Tuning a nanobody against bacterial thioredoxin

The starting design is a 113-residue nanobody, modelled against a patch of bacterial thioredoxin where helices meet the edge of a sheet. All the structures and outcomes here come from computational prediction, not from measurement. Residues are numbered sequentially along each chain, without an antibody numbering scheme.

Target sequence: MNQVKPLEITDDEFSSLVLGAQGIAVVDFWAPWCGPCLTMAPVLEAFALENAGRVRVFKLDVDQNPKTAEKYDIQSIPTLVFFKDGVLAEIHVGTLSAESLRQRLAALTED

Starting nanobody: DVQLQASGGGSVQAGGSLRLSCVASQNVFGKGLAGWYRQVPGSQRERVALIVSRRAYYAGSVEGRFTISRDNAKNSIYLQMNNLKPEDSAVYYCRAVYREDYWGQGTQVTVSS

Co-folded model of the target and the binder:
Amino acid sequence: MNQVKPLEITDDEFSSLVLGAQGIAVVDFWAPWCGPCLTMAPVLEAFALENAGRVRVFKLDVDQNPKTAEKYDIQSIPTLVFFKDGVLAEIHVGTLSAESLRQRLAALTED
Amino acid sequence: DVQLQASGGGSVQAGGSLRLSCVASQNVFGKGLAGWYRQVPGSQRERVALIVSRRAYYAGSVEGRFTISRDNAKNSIYLQMNNLKPEDSAVYYCRAVYREDYWGQGTQVTVSS
């Protein structure tokens, strides 16, 4: 699946789209009321476009999808969770800059 | 089915140390979130320490005193607990999360003043 923008996913889709897929995935745990989440949205959109084919970027609304948020112990938002080949690689609480996202993608690619 | 077996709890005086171990029947600690939680009767389980890939995360109340580690060859995680305080007394549960959410049966830690 070549994503050119973040894909909104649900509790029911998480296992197949994130855990069951090869490659690098980033999941943004967010909510519409979260100011920092909204500020980061265009950063993630640009990141997804710039790295299409190298990373899949997802968004999961924690109010609508509490099961996955609880499973990954999401206690504040935004939280960005990184996977490689369906294996959990990092949980990052808070926002990330475009440069920080790029650095993490590079590190996971080399892994 | 995957089983997690927690051990290493016991009674210790304040200032002492204990090392908890959790052994899984399958390789479940290397692919997802793994960690230790604790619960005092009548309260919710609270997060103590998590390990994700090469990073460890700790509750503020245990910062600098507890160390989580993982040995993938033995399908195990550990919690080294130093400078124990009476408020650390609880049942400690190990957890592994990947596709499924697995919990150990718990091991009691009792710290006397």

The nanobody's CDR1 and CDR2 lie along the target's strand from Val87 to Ile91, with binder Lys31 making a backbone-to-backbone hydrogen bond to Leu88. CDR3 reaches the target's helical residues Ser15, Leu19 and Lys71. From the binder's framework, Tyr37 hydrogen-bonds to the target's Asp73 and Arg47 forms a salt bridge with it. Each mutant is built on the current lead, the best design so far, and compared with it.

Does G32N+Y57W make the nanobody a weaker binder?

Result: Yes, it is predicted to be weaker. Gly32 in CDR1 only grazes the target's Leu88, while Tyr57 in CDR2 hydrogen-bonds to the backbone of the target's Ile91. The mutant cannot be placed reliably on the target, so its contacts are unknown. Tryptophan lacks tyrosine's hydroxyl and asparagine restricts a flexible glycine position, and either could be responsible.

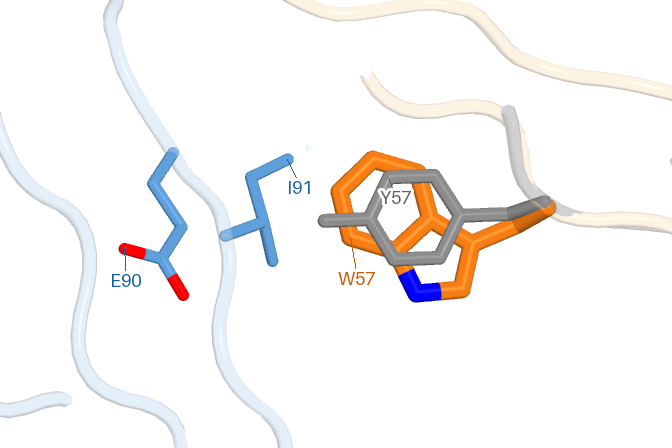
Y57W laid onto the starting pose near target Glu90 and Ile91, with the old side chain gray, the new one orange and target residues blue. Each close-up shows one of several predicted models, with close polar atoms joined by dashes; a bond that most other predictions lack is treated as absent in the text.

Is V52I+V97I expected to enhance or reduce affinity?

Result: It is expected to reduce it. Val52 in CDR2 rests against the target's Leu88, Glu90 and Ile91, and Val97 in CDR3 against its Lys71. With both enlarged by one carbon, no dependable binding mode emerges. At least one of these sites may have little room to spare.

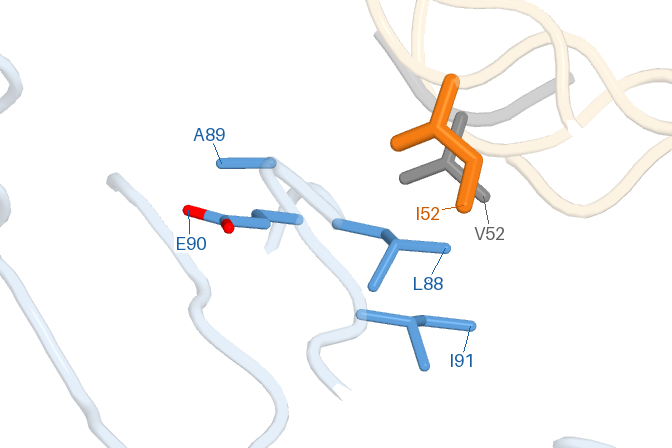
V52I beside target Leu88, Ala89, Glu90 and Ile91.

What's the call on K31H+R55S: keep, cut or indifferent?

Result: Cut; predicted binding worsens. Besides its backbone bond, Lys31 leans on the target's Val87. Arg55 in CDR2 forms a salt bridge with the target's Glu90, though it also sits near a like charge, the target's Arg104. Serine cannot make that bridge, but the mutant's position is too uncertain to show which substitution does the harm.

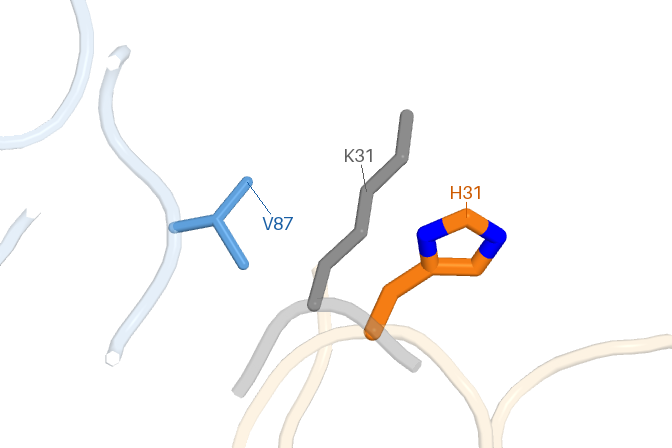
K31H next to target Val87.

Is Y98I+R99H likely to hurt the interaction?

Result: Yes, it likely does. In CDR3, Tyr98 touches the target's Gly86 and hydrogen-bonds to its backbone. Arg99 lies against the target's Leu19 and hydrogen-bonds to Ser15 and the Leu19 backbone, while its own backbone bonds to Lys71. The mutant finds no convincing fit, perhaps because the shorter side chains cannot span the same surface.

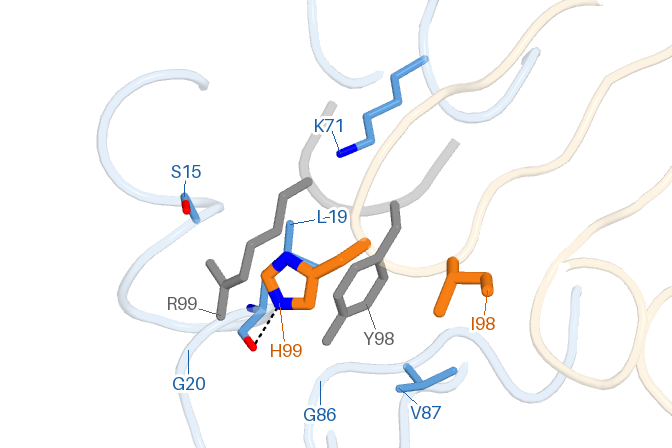
Y98I and R99H among target Ser15, Leu19, Lys71 and Gly86.

Were the binder to carry Y57H, how would it fare against the current lead?

Result: Likely worse. Histidine can form hydrogen bonds, but it is shorter than tyrosine and may not reach the backbone of the target's Ile91. That remains an inference, since the mutant's placement is unresolved. The starting design is still the lead.

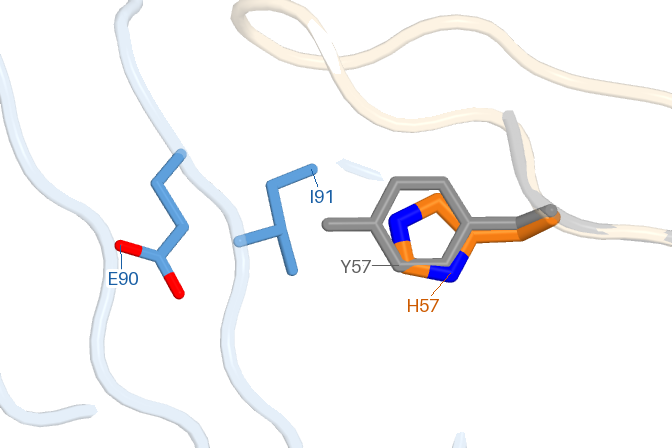
Y57H laid onto the starting pose near target Glu90 and Ile91.

Is the V52E+S53I mutant a stronger binder?

Result: No, it is predicted to be weaker. Both CDR2 residues face the target's strand, with Ser53 against Ala89. Glutamate at 52 would put a negative charge by the target's greasy Leu88 and Ile91 and its acidic Glu90, while isoleucine at 53 adds bulk. Either is a plausible problem, and no trustworthy complex is available to tell them apart.

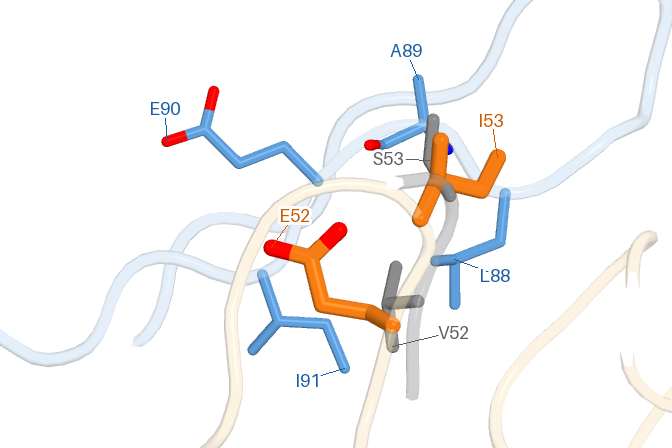
V52E and S53I along target Leu88, Ala89, Glu90 and Ile91.

Does R99F weaken binding?

Result: No, it is predicted to strengthen it, and this becomes the current lead. Phenylalanine gives up arginine's hydrogen bonds to the target's Ser15 and Leu19, but lies against both residues and keeps the backbone bond to Lys71. A broad nonpolar ring seems to suit this leucine-bearing surface better than a charge does.

The neighbours shift too. Binder Arg95 now touches the target's Lys71 and binder Val97 reaches Tyr72, while binder Lys31 leaves Val87 and binder Tyr98 leaves Gly86.

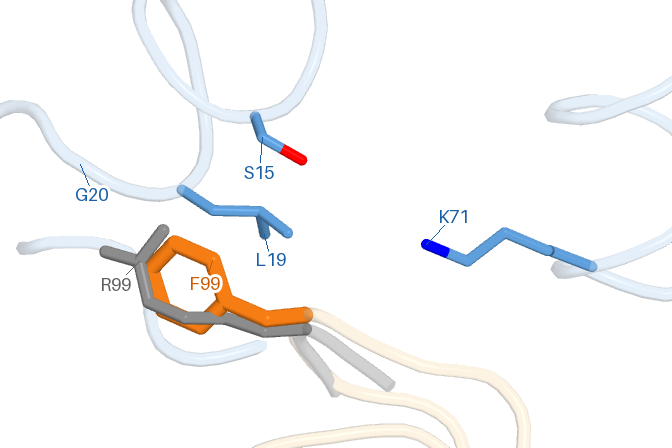
R99F beside target Ser15, Leu19, Gly20 and Lys71.

Should V97S+Y98F raise or lower affinity?

Result: It is expected to raise it, so both mutations join Phe99 in the current lead. Serine trades valine's nonpolar contacts with the target's Lys71 and Tyr72 for a hydrogen bond to Lys71. Phe98 retains the backbone bond to Lys71 that Tyr98 makes in the previous lead, and also settles against the target's Leu19 and Gly86.

Elsewhere, binder Lys31 regains Val87 and binder Val52 picks up Ala89, while binder Arg47 loses a hydrogen bond to Gln75 and binder Arg95 stops leaning on Lys71. This comparison alone cannot divide the credit between the two mutations.

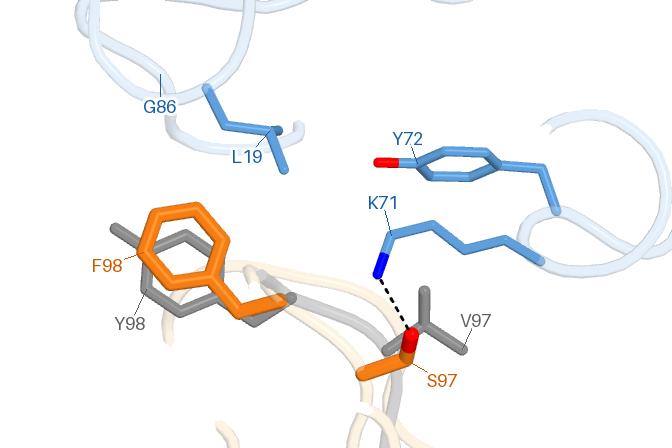
V97S and Y98F near target Leu19, Lys71, Tyr72 and Gly86.

Keep, cut or indifferent on S97V?

Result: Cut; predicted binding worsens sharply. Restoring valine brings back the contacts with the target's Lys71 and Tyr72 but removes the hydrogen bond. Binder Phe98 also loses its hold on Leu19 and Gly86, and binder Lys31 on Val87. This single reversal shows that serine matters in this design, possibly because a polar residue sits better beside the target's lysine.

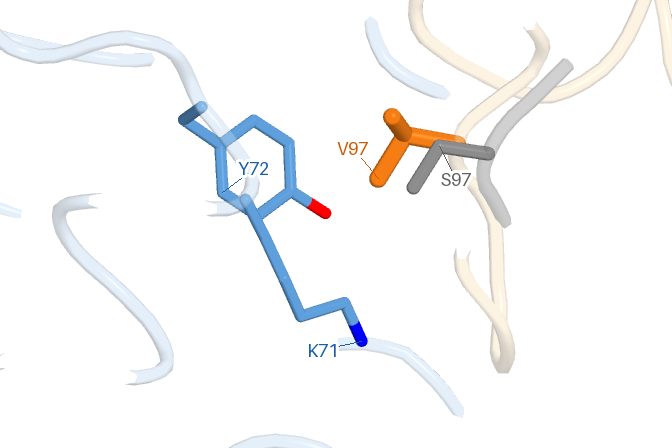
S97V next to target Lys71 and Tyr72.

Is R95L+F99Y likely to harm the interaction?

Result: Yes, and the predicted harm is large. In the current lead, Arg95 of CDR3 hydrogen-bonds to the backbone of the target's Lys71 and forms a salt bridge with Asp73, and a leucine side chain can do neither. Tyrosine adds a hydroxyl to the ring that lies on the target's Ser15 and Leu19. The pair yields no credible complex, leaving each mutation's share open.

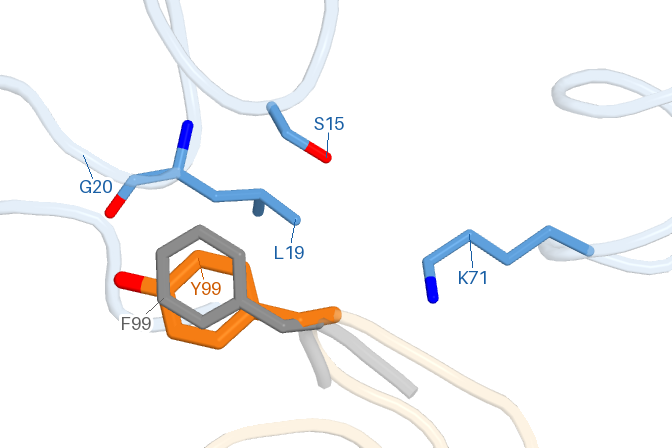
F99Y laid onto the lead's pose near target Ser15, Leu19, Gly20 and Lys71.

How would a binder carrying S97T+F99Y fare against the current lead?

Result: Likely better, and it takes over as the current lead. Tyr99 keeps the ring contacts with the target's Ser15 and Leu19, adds a hydrogen bond to the Leu19 backbone, and bonds through its own backbone to Lys71. Thr97 rests against Lys71 without serine's hydrogen bond, so that bond is evidently dispensable. Binder Arg95 gains a bond to the backbone of the target's Glu70.

The gain comes despite binder Lys31 losing Val87, binder Val52 losing Ala89 and binder Arg55 losing its salt bridge with Glu90. Neither mutation is isolated, but tyrosine's presence here points to R95L as the likelier problem in the previous mutant.

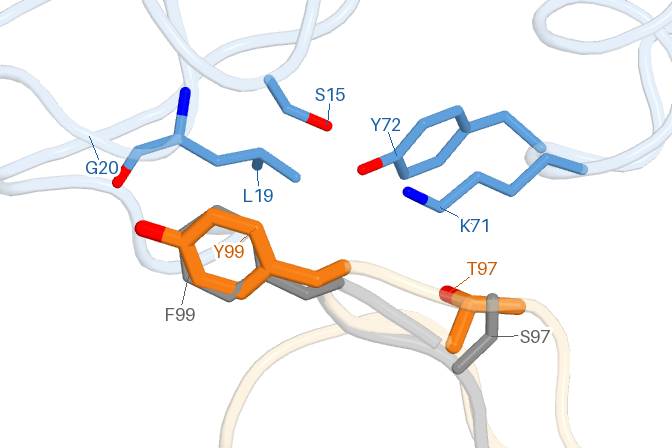
S97T and F99Y among target Ser15, Leu19, Lys71 and Tyr72.

Does the G32K+L50D mutant bind more strongly?

Result: No, it is predicted to bind far more weakly. Gly32 only brushes the target's Leu88, and Leu50 in CDR2 only brushes its Asp73, yet the mutant has no well-defined place on the target. Aspartate could repel Asp73, and lysine could crowd a spot that previously held no side chain. Light contact does not guarantee freedom to mutate.

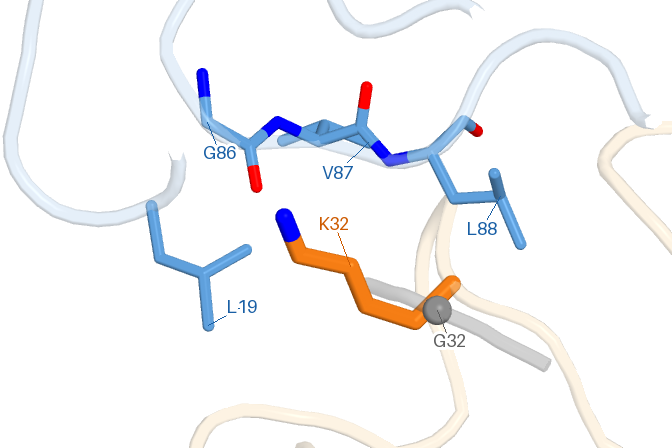
G32K laid onto the lead's pose near target Leu19, Gly86, Val87 and Leu88.

Does R95K make for a weaker binder?

Result: Yes, weaker in the prediction. Arg95 hydrogen-bonds to the backbones of both Glu70 and Lys71 on the target, whereas lysine keeps only the Lys71 bond. Binder Tyr57 recovers its bond to Ile91, which the lead lacks, and binder Asp101 gains a salt bridge with Lys71, but these do not compensate. Arginine's forked tip appears to matter beyond its charge.

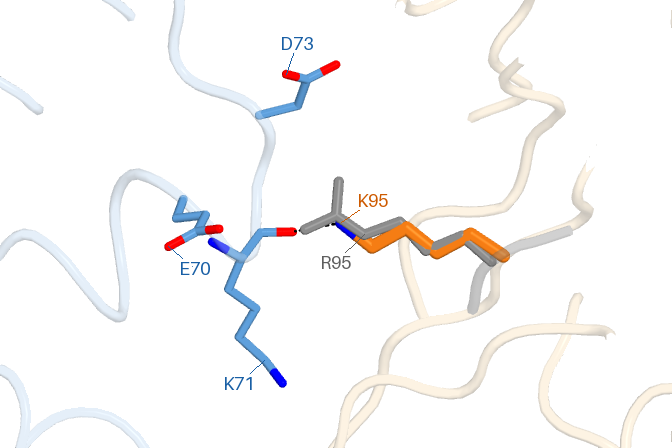
R95K beside target Glu70, Lys71 and Asp73.

Is K31L expected to enhance affinity or reduce it?

Result: It is expected to reduce it greatly. Leucine preserves the backbone bond to the target's Leu88, and binder Arg55 even regains its salt bridge with Glu90. The contacts do not explain this loss.

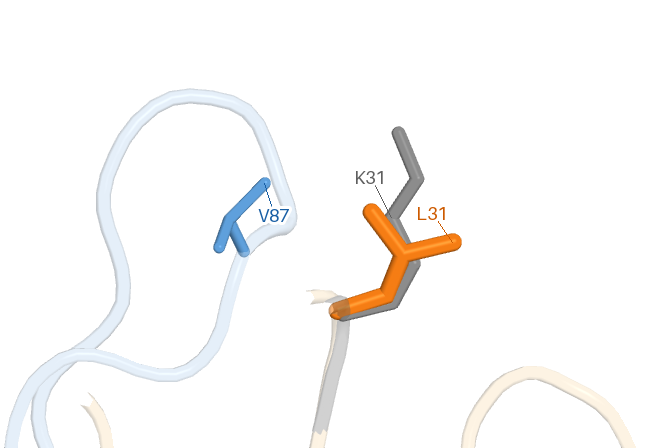
K31L next to target Val87.

What's the call on G30P+L33H?

Result: Cut; predicted binding is much worse. In CDR1, Gly30 makes only glancing contact with the target's Val87, while Leu33 sits against its Tyr72. Proline could distort the loop beside the backbone bond at position 31, and histidine makes a nonpolar contact more polar. The mutant cannot be positioned with any certainty, so both remain suspects.

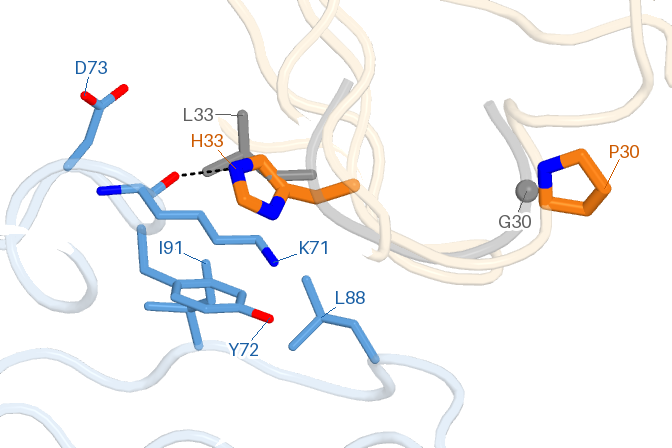
G30P and L33H, with target Lys71, Tyr72, Asp73, Leu88 and Ile91.

Is Y99E likely to hurt binding?

Result: Yes, it likely hurts it badly. Glutamate removes the ring that covers the target's Ser15 and Leu19, and no reliable complex results. A negative charge is probably a poor partner for the leucine and its backbone carbonyl, which fits the preference for large aromatics here.

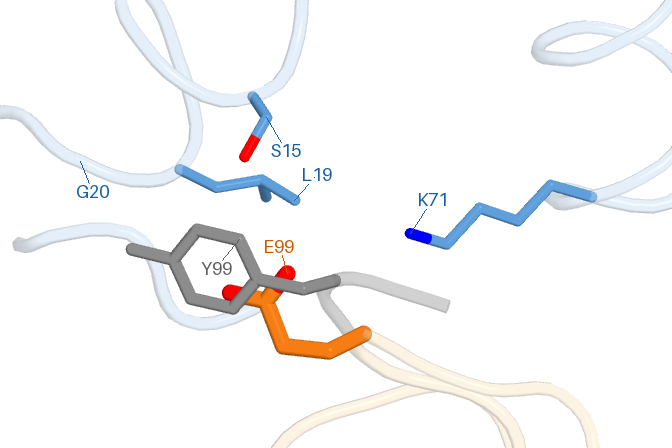
Y99E near target Ser15, Leu19, Gly20 and Lys71.

Were the binder to carry F98L, how would it compare with the current lead?

Result: Likely far worse. In this lead, Phe98's notable contact is a backbone bond to the target's Lys71, which leucine could in principle make too. Yet the mutant finds no settled position. The contacts offer no explanation, though the ring may help shape CDR3.

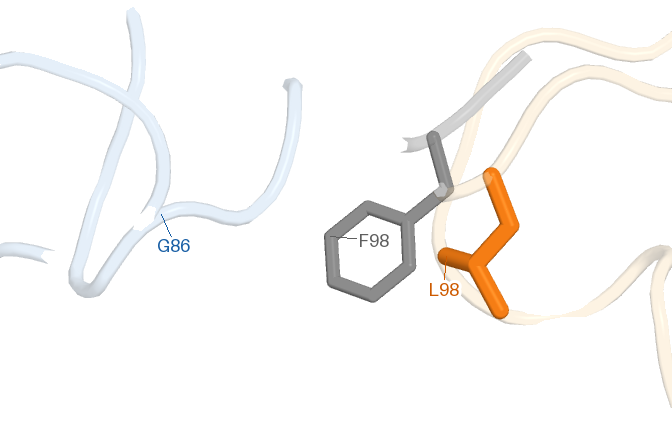
F98L beside target Gly86.

The best design overall is the lead produced by S97T+F99Y, which differs from the start by V97T+Y98F+R99Y. It is predicted to bind far better than the starting nanobody, with moderate confidence in the modelled interface.

Final nanobody: DVQLQASGGGSVQAGGSLRLSCVASQNVFGKGLAGWYRQVPGSQRERVALIVSRRAYYAGSVEGRFTISRDNAKNSIYLQMNNLKPEDSAVYYCRATFYEDYWGQGTQVTVSS

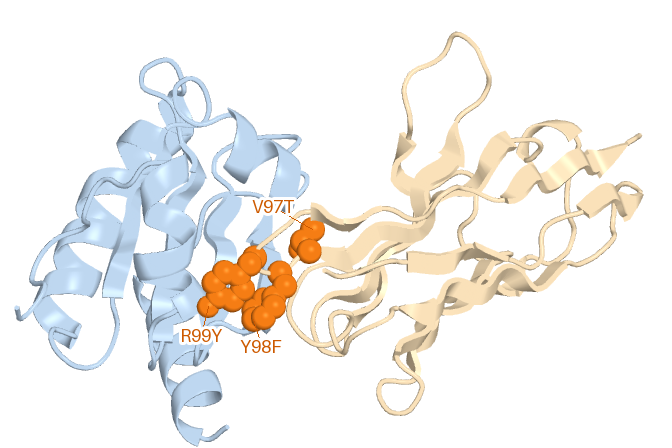
The whole final complex, with the target pale blue, the binder pale orange and the side chains that differ from the start as orange spheres.

So what does this target want? The predictions favor a CDR3 gathered around the target's Lys71, with a large aromatic at binder position 99 covering Ser15 and Leu19. They favor phenylalanine over leucine at 98, and a small hydroxyl-bearing residue, serine or threonine, at 97. At 95 they favor arginine, which reaches the backbones of both Glu70 and Lys71.

Around that core, the best model keeps binder Tyr37 and Arg47 on the target's Asp73, binder Leu33 on Tyr72, and the compact binder Val52 and Ser53 along the strand from Leu88 to Ile91. Binder Lys31 pairs its backbone with Leu88.

The predictions argue against glutamate at binder position 99, valine at 97 alongside Phe98, lysine at 95 and leucine at 31, as well as histidine at 57 in the starting design. Replacing the CDR1 glycines, enlarging Val52 and placing acids near the target's Asp73 or Glu90 also look risky, although those changes appear only in pairs.